# Mutating a nanobody against ribosomal protein L30e

The target is the archaeal 50S ribosomal protein L30e.

Target sequence: MDEARALKVAVDTGKVIFGIRRTKMAANEKKARLLVVASNCPDVELKSFRGVKVHAFRGTNAELGAACGVPFSVSALAVLDPGESNILSL

Starting nanobody, numbered sequentially along its chain: QVQLVESGGGLVRTGGSLRLSCAASGSTSGIKRLKWYRQAPGLQREWIATIIGRYNVGYASSVEGRFTGSRENEETVYLYLNNLEPEDTAVYYCEVLDEDTGESYWGQGTQVTVSS

The predicted pose of the binder on its target:
């Protein structure tokens, strides 16, 4: 499955939270079903986070933002609800 | 805590236009993402638009080119419905996501009825 399309559908139809701080909060509170981390994300703890599946996005934070259909860079995001997407299959 | 109120619905003829509004109150600082949905009788709720900050970032294919989101300010977002068809008849809802808590808040909806 095209990961960029899965991300866009999840953002549009599901619950996706952007940002390193918010992603950590969602993961620590066990609300996140998947974390997606950009290749240039500076946070080491997220890349090795335990207890939640972590997908290493193959692109930069600029490319991850573009994949999500937003006009800003995204270093990390948490998927709380996949909506109509198959993003949890990554 | 966010409270949402949709308004601007009504009865219009095919080809007509309406402007819906979504007014947010309560703890509205930090609300950056607002979505529009609609639900026709007997059907599941359908996502139709996503607005993040001042940007319109997505529209469902069924409404693209005819509907436009517009943010007035941090508390008020519009949805312009143009070239309406009877198939657009539905209750229209706005939804916001509190990105700090992961909670979604919904309005009560506003009825749009398009007559032939």
């Amino acid at each position: 499955m095209d990961e960029a399309r899965a991300l866009k559908v999840a953002v549009d139809t599901g619950k996706v939270i952007f940002g390193i701080r918010r992603t950590k909060m969602a993961a620590n509170e066990k609300k996140a079903r998947l974390l997606v981390v950009a290749s240039n994300c500076p946070d080491v703890e997220l890349k090795s986070f335990r207890g939640v599946k972590v997908h290493a996005f193959r692109g930069t934070n600029a490319e991850l933002g573009a994949a999500c259909g937003v006009p800003f860079s995204v270093s990390a995001l948490a998927v709380l609800d996949p909506g109509e997407s198959n993003i949890l299959s990554l | 805590q966010v409270q949402l109120v949709e308004s601007g619905g009504g009865l219009v003829r095919t080809g007509g236009s309406l402007r819906l509004s979504c007014a947010a109150s309560g703890s509205t600082s930090g609300i950056k993402r607002l979505k529009w949905y609609r639900q026709a009788p007997g059907l599941q709720r359908e996502w139709i638009a996503t607005i993040i900050g001042r940007y319109n970032v997505g529209y469902a294919s069924s409404v693209e080119g005819r509907f436009t989101g517009s943010r007035e300010n941090e508390e008020t977002v519009y949805l312009y419905l143009n070239n309406l068809e009877p198939e657009d008849t539905a209750v229209y809802y706005c939804e916001v996501l509190d990105e700090d808590t992961g909670e979604s808040y919904w309005g009560q909806g506003t009825q749009v009825t398009v007559s032939s």

Every structure and outcome here comes from computational prediction, not from measurement.

## Ser104 to Asp

If Ser104 to Asp is engineered into the nanobody, the target is predicted to find it a looser partner. This CDR3 serine only grazes target Lys15, while aspartate forms a salt bridge with it. However, binder Arg33 loses its hold on target Val16 and Phe18, which may outweigh the new charge pair. The starting design remains the incumbent.

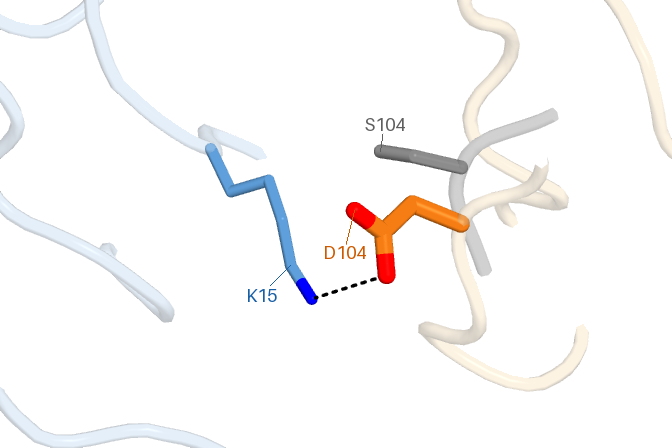
Ser104 to Asp beside target Lys15, with the old side chain gray, the new one orange and target residues blue. Dashes in these pictures mark polar contacts in a single prediction; only those that persist from model to model count as bonds in the text.

## Lys32 to Arg, Gly102 to Leu and Ser104 to Asp

The binder is changed by Lys32 to Arg, Gly102 to Leu and Ser104 to Asp, and predicted binding is enhanced. In CDR3, Gly102 offers just a backbone hydrogen bond to target Lys15, whereas leucine nestles among target Ile17, Met25, Ala26, Lys31 and Leu80. Asp104 again pairs with Lys15, and Arg32 in CDR1 brushes target Phe18. Covering that largely hydrophobic patch is the likeliest benefit, though leucine is not tested alone. All three mutations carry forward.

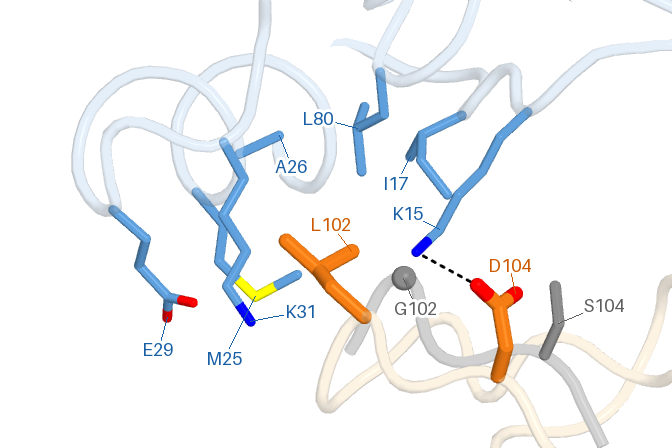
Gly102 to Leu and Ser104 to Asp, with target Lys15, Ile17, Met25, Ala26, Lys31 and Leu80.

## Leu102 to Pro

Compared with the incumbent, the mutant carrying Leu102 to Pro shows a large loss of predicted affinity. The complex can no longer be modelled reliably. Proline has less reach than leucine and constrains the backbone, so it probably cannot cover the patch around target Ile17. Leucine stays.

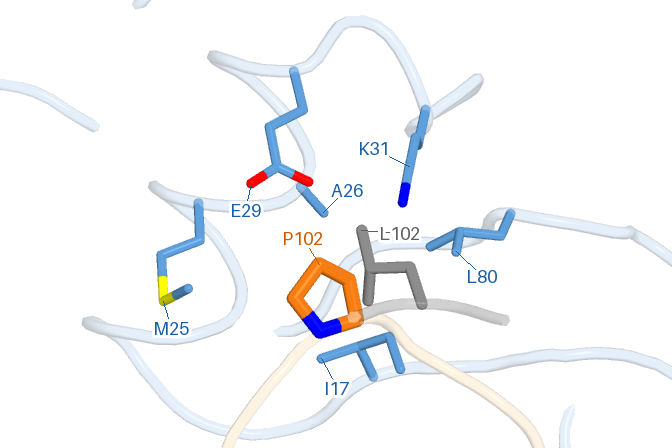
Leu102 to Pro, with target Ile17, Met25, Ala26, Lys31 and Leu80.

## Leu97 to Tyr and Asp104 to Asn

As for Leu97 to Tyr with Asp104 to Asn, the binder is expected to bind far worse. In the incumbent's CDR3, Leu97 rests against target Lys15 and Ile17, and Asp104 supplies a charge that asparagine lacks. The mutant's position on the target is too uncertain to blame either change, and both are dropped.

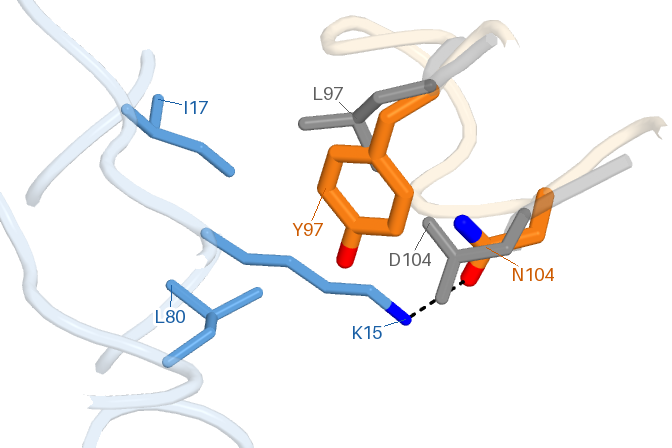
Leu97 to Tyr and Asp104 to Asn, with target Lys15, Ile17 and Leu80.

## Gly58 to Tyr and Asp104 to Tyr

With Gly58 to Tyr and Asp104 to Tyr, modelled binding deteriorates sharply. Gly58 in CDR2 lies close to target Lys8 and Asp12, where a ring may not fit, and Tyr104 cannot form the salt bridge to target Lys15. No dependable arrangement emerges to check either idea, and the incumbent stands.

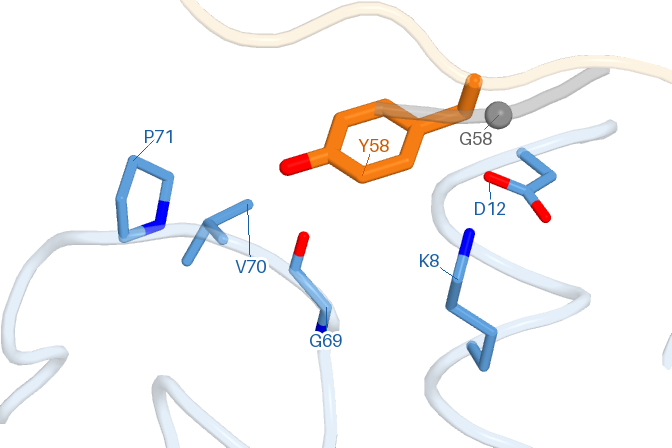
Gly58 to Tyr laid onto the incumbent's pose, near target Lys8, Asp12 and Val70.

## Lys35 to Gln

Put Lys35 to Gln into CDR1, and the target is predicted to hold the binder more loosely. Both side chains hydrogen-bond to the backbone of target Asp12 and Gly14, and binder Glu95 even gains a salt bridge to target Lys15, so the contacts do not readily explain the loss. Perhaps a charged donor suits those backbone oxygens better. Lysine stays.

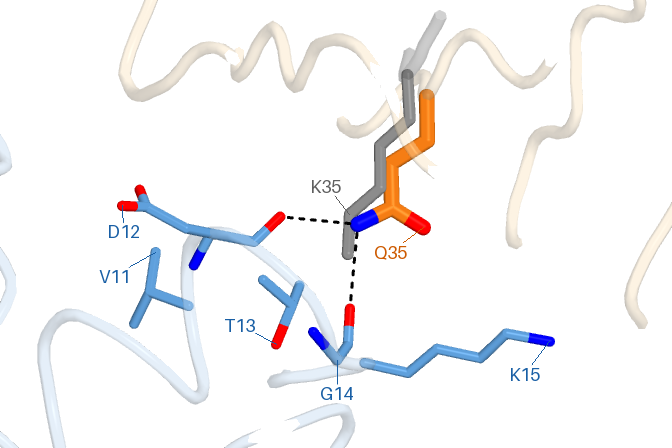
Lys35 to Gln, with target Val11, Asp12, Gly14 and Lys15.

## Val57 to Ala and Leu102 to Pro

The next mutant combines Val57 to Ala with Leu102 to Pro, and severe impairment of computed binding follows. CDR2 loses the backbone hydrogen bond from residue 57 to target Lys8, while proline keeps only target Met25 from leucine's patch. Proline was already damaging alone, so this says little about alanine. The mutant is set aside.

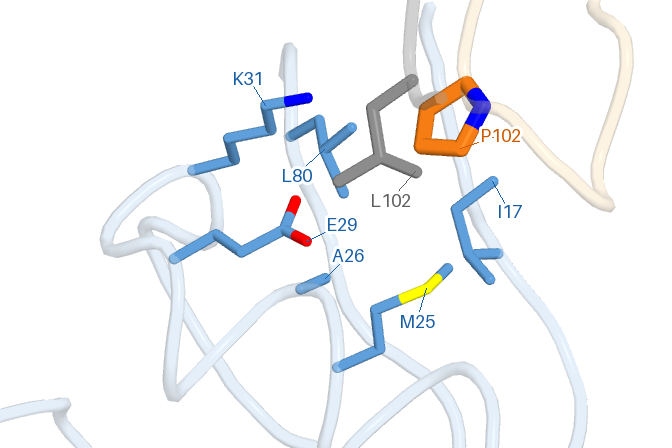
Leu102 to Pro, with target Ile17, Met25, Ala26, Glu29, Lys31 and Leu80.

## Arg32 to Lys and Leu102 to Arg

Against the incumbent, Arg32 to Lys with Leu102 to Arg loses a great deal of predicted affinity. The model finds no convincing way to seat this binder. Lys32 merely restores the starting residue at a marginal contact, so suspicion falls on Arg102, which would bring a positive charge to hydrophobic surface beside target Lys31. Neither is kept.

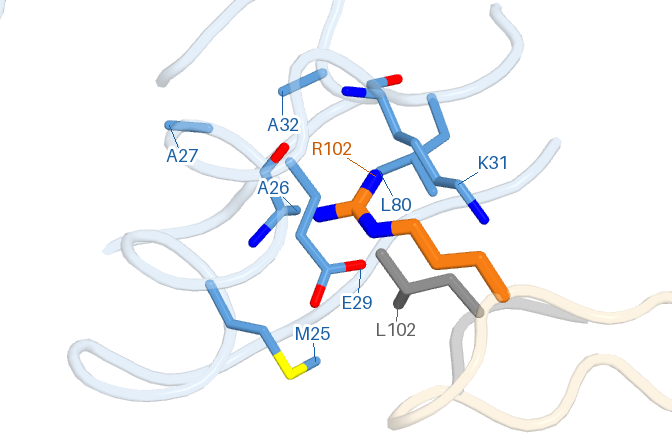
Leu102 to Arg laid onto the incumbent's pose, near target Met25, Ala26, Glu29, Lys31 and Leu80.

## Arg32 to Phe, Thr50 to Arg and Glu99 to Leu

With Arg32 to Phe, Thr50 to Arg and Glu99 to Leu, the nanobody ends up binding far worse in the model. In CDR2, Arg50 trades threonine's hydrogen bond to the target Asp12 backbone for a salt bridge with that residue, but approaches the like charge of target Lys8. In CDR3, Leu99 loses target Ile17 and removes a negative charge beside target Arg22. Phe32 only skims target Phe72. Either charge change could be costly, and the incumbent remains.

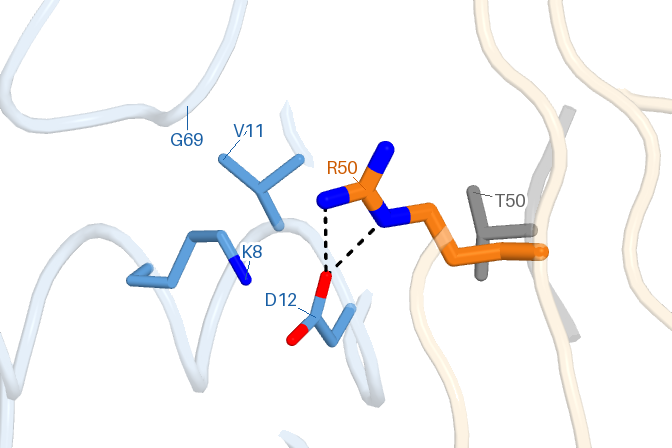
Thr50 to Arg, with target Lys8, Val11, Asp12 and Gly69.

## Leu102 to Phe

After Leu102 to Phe, predicted binding holds steady. The ring keeps all of leucine's partners and also reaches target Glu29. The patch seems to have room for a larger hydrophobic group without rewarding it, so leucine is retained.

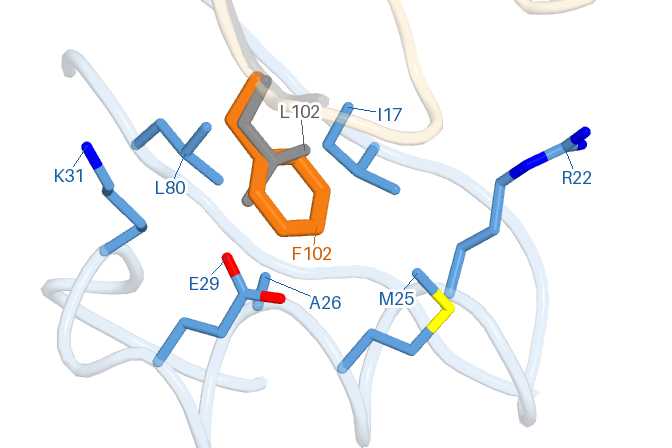
Leu102 to Phe, with target Ile17, Met25, Ala26, Glu29, Lys31 and Leu80.

## Leu97 to Asp and Leu102 to Gly

Introduce Leu97 to Asp and Leu102 to Gly, and the target is expected to find a much looser partner. Both leucines touch target Ile17 in the incumbent. Replacing one with a charge and stripping the other's side chain plausibly leaves that surface uncovered, although the mutant's geometry is too doubtful to tell. Both leucines stay.

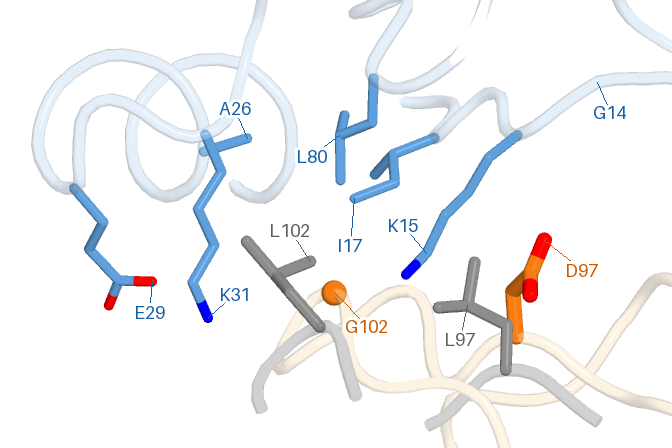
Leu97 to Asp and Leu102 to Gly, with target Lys15, Ile17, Ala26, Lys31 and Leu80.

## Tyr55 to Leu and Val57 to Ala

CDR2 is changed by Tyr55 to Leu and Val57 to Ala, and the computed result is stronger binding. Both positions actually give up contacts: residue 55 leaves target Pro71, and residue 57 loses its backbone hydrogen bond to target Lys8. Meanwhile, binder Arg32, Thr50 and Ile52 settle against target Phe72, Asp12 and Val70, respectively. The smaller side chains may let their neighbors seat better. This mutant becomes the incumbent.

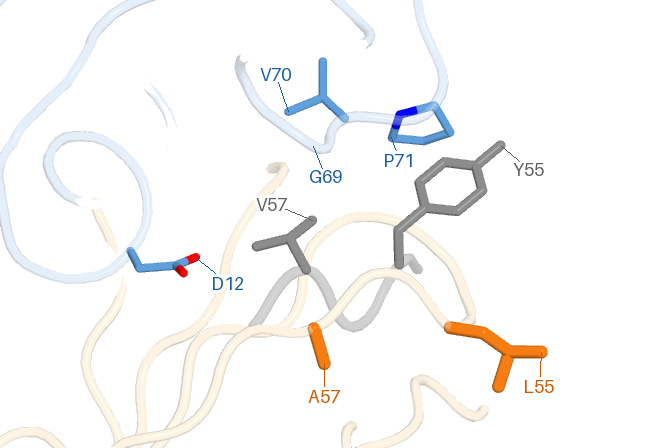
Tyr55 to Leu and Val57 to Ala, with target Asp12, Gly69, Val70 and Pro71.

## Ile52 to Thr, Leu102 to Met and Asp104 to Ser

Relative to the new incumbent, Ile52 to Thr, Leu102 to Met and Asp104 to Ser leave predicted affinity about the same. Thr52 keeps target Val70 and adds a hydrogen bond to the backbone of target Gly69, while methionine covers the same patch as leucine. Ser104 gives up the salt bridge to target Lys15, which therefore looks dispensable here, though the other changes may compensate. None is adopted.

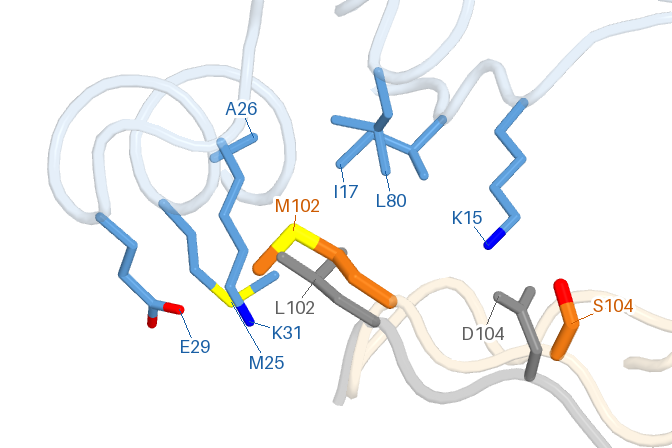
Leu102 to Met and Asp104 to Ser, with target Lys15, Ile17, Met25, Ala26, Lys31 and Leu80.

## Gly58 to Glu, Leu97 to Phe and Leu102 to Pro

As for Gly58 to Glu, Leu97 to Phe and Leu102 to Pro, the binder fares far worse in the prediction, with no trustworthy placement. Glu58 would put an acid near target Asp12, and Phe97 adds bulk by target Ile17. Pro102 could account for the loss by itself, so the others cannot be judged. The incumbent is unchanged.

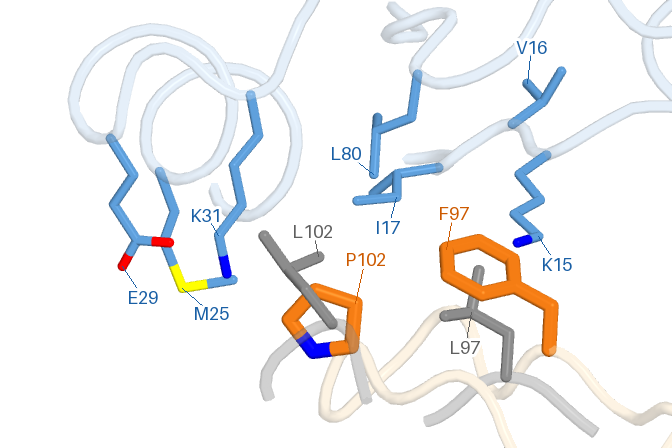
Leu97 to Phe and Leu102 to Pro, with target Lys15, Ile17, Met25, Lys31 and Leu80.

## Arg33 to Leu

With Arg33 to Leu, modelled binding improves over the incumbent. By now this CDR1 arginine has only a glancing contact with target Gly14. Leucine instead lies against target Phe18, and binder Lys35 regains a hydrogen bond to the backbone of target Val11. Swapping an underused charge for a nonpolar group probably suits the aromatic ring. The mutation carries forward.

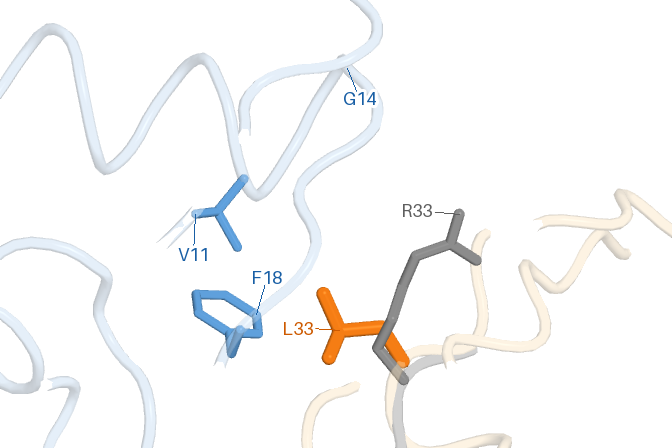
Arg33 to Leu, with target Val11, Gly14 and Phe18.

## Asn56 to Ser, Leu97 to Tyr and Leu102 to Tyr

If Asn56 to Ser, Leu97 to Tyr and Leu102 to Tyr go in together, the target is predicted to find an essentially unchanged partner. In CDR2, Ser56 exchanges a hydrogen bond to the target Gly69 backbone for contact with target Pro71. Tyr97 spans target Lys15 and Ile17, so this previously suspect residue can be accommodated. Tyr102 hydrogen-bonds to target Glu29 and reaches Leu80 but loses Met25. The trades appear to cancel, and the incumbent stays.

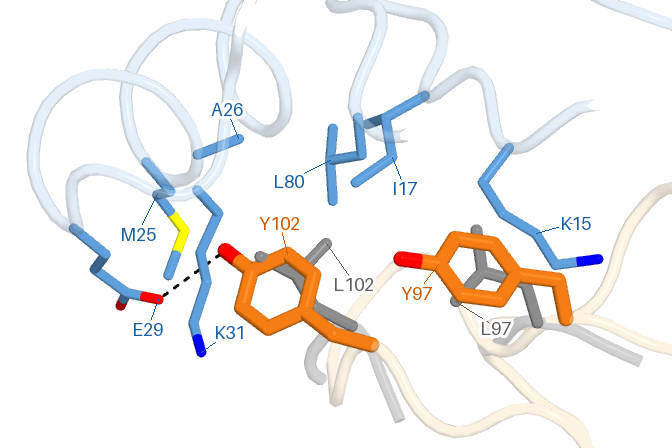
Leu97 to Tyr and Leu102 to Tyr, with target Lys15, Ile17, Met25, Glu29, Lys31 and Leu80.

## The resulting design

The best design carries Lys32 to Arg, Arg33 to Leu, Tyr55 to Leu, Val57 to Ala, Gly102 to Leu and Ser104 to Asp. It is predicted to bind far better than the start, through a confidently modelled interface.

Final sequence: QVQLVESGGGLVRTGGSLRLSCAASGSTSGIRLLKWYRQAPGLQREWIATIIGRLNAGYASSVEGRFTGSRENEETVYLYLNNLEPEDTAVYYCEVLDEDTLEDYWGQGTQVTVSS

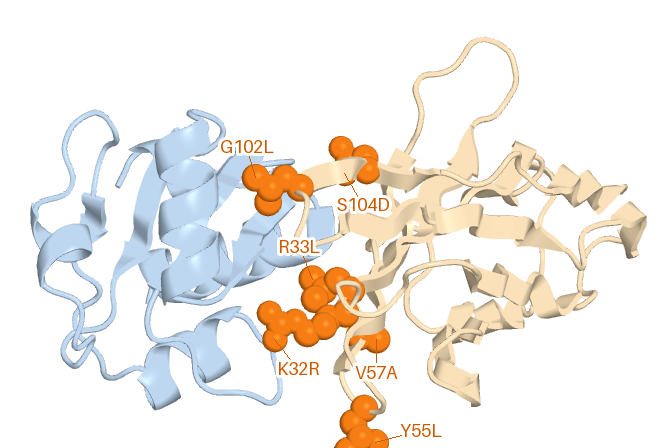
The final complex, with the target pale blue, the binder pale orange and side chains that differ from the start as orange spheres.

## What L30e wants from a binder

The predictions favor hydrophobic cover for the patch around target Ile17, Met25 and Ala26. Leucine or phenylalanine serves at binder position 102, as do methionine and tyrosine in the combinations tried, with Leu97 alongside. Target Phe18 favors leucine over arginine at binder position 33, and smaller residues at 55 and 57 help as a pair.

Polar contacts complete the modelled interface. Binder Lys35, Trp47 and Thr50 hydrogen-bond to the target backbone around Asp12, with lysine preferred to glutamine at 35. Binder Glu99 and Asp100 face target Arg22, and Asp100 forms salt bridges with both it and Arg21.

The predictions argue most clearly against proline at 102. Arginine or glycine there, aspartate at 97, arginine at 50 and large residues at 58 are also suspect, though only judged in combinations. A new salt bridge is no guarantee either: binder Asp104 pairs with target Lys15, yet on its own it lowers predicted affinity.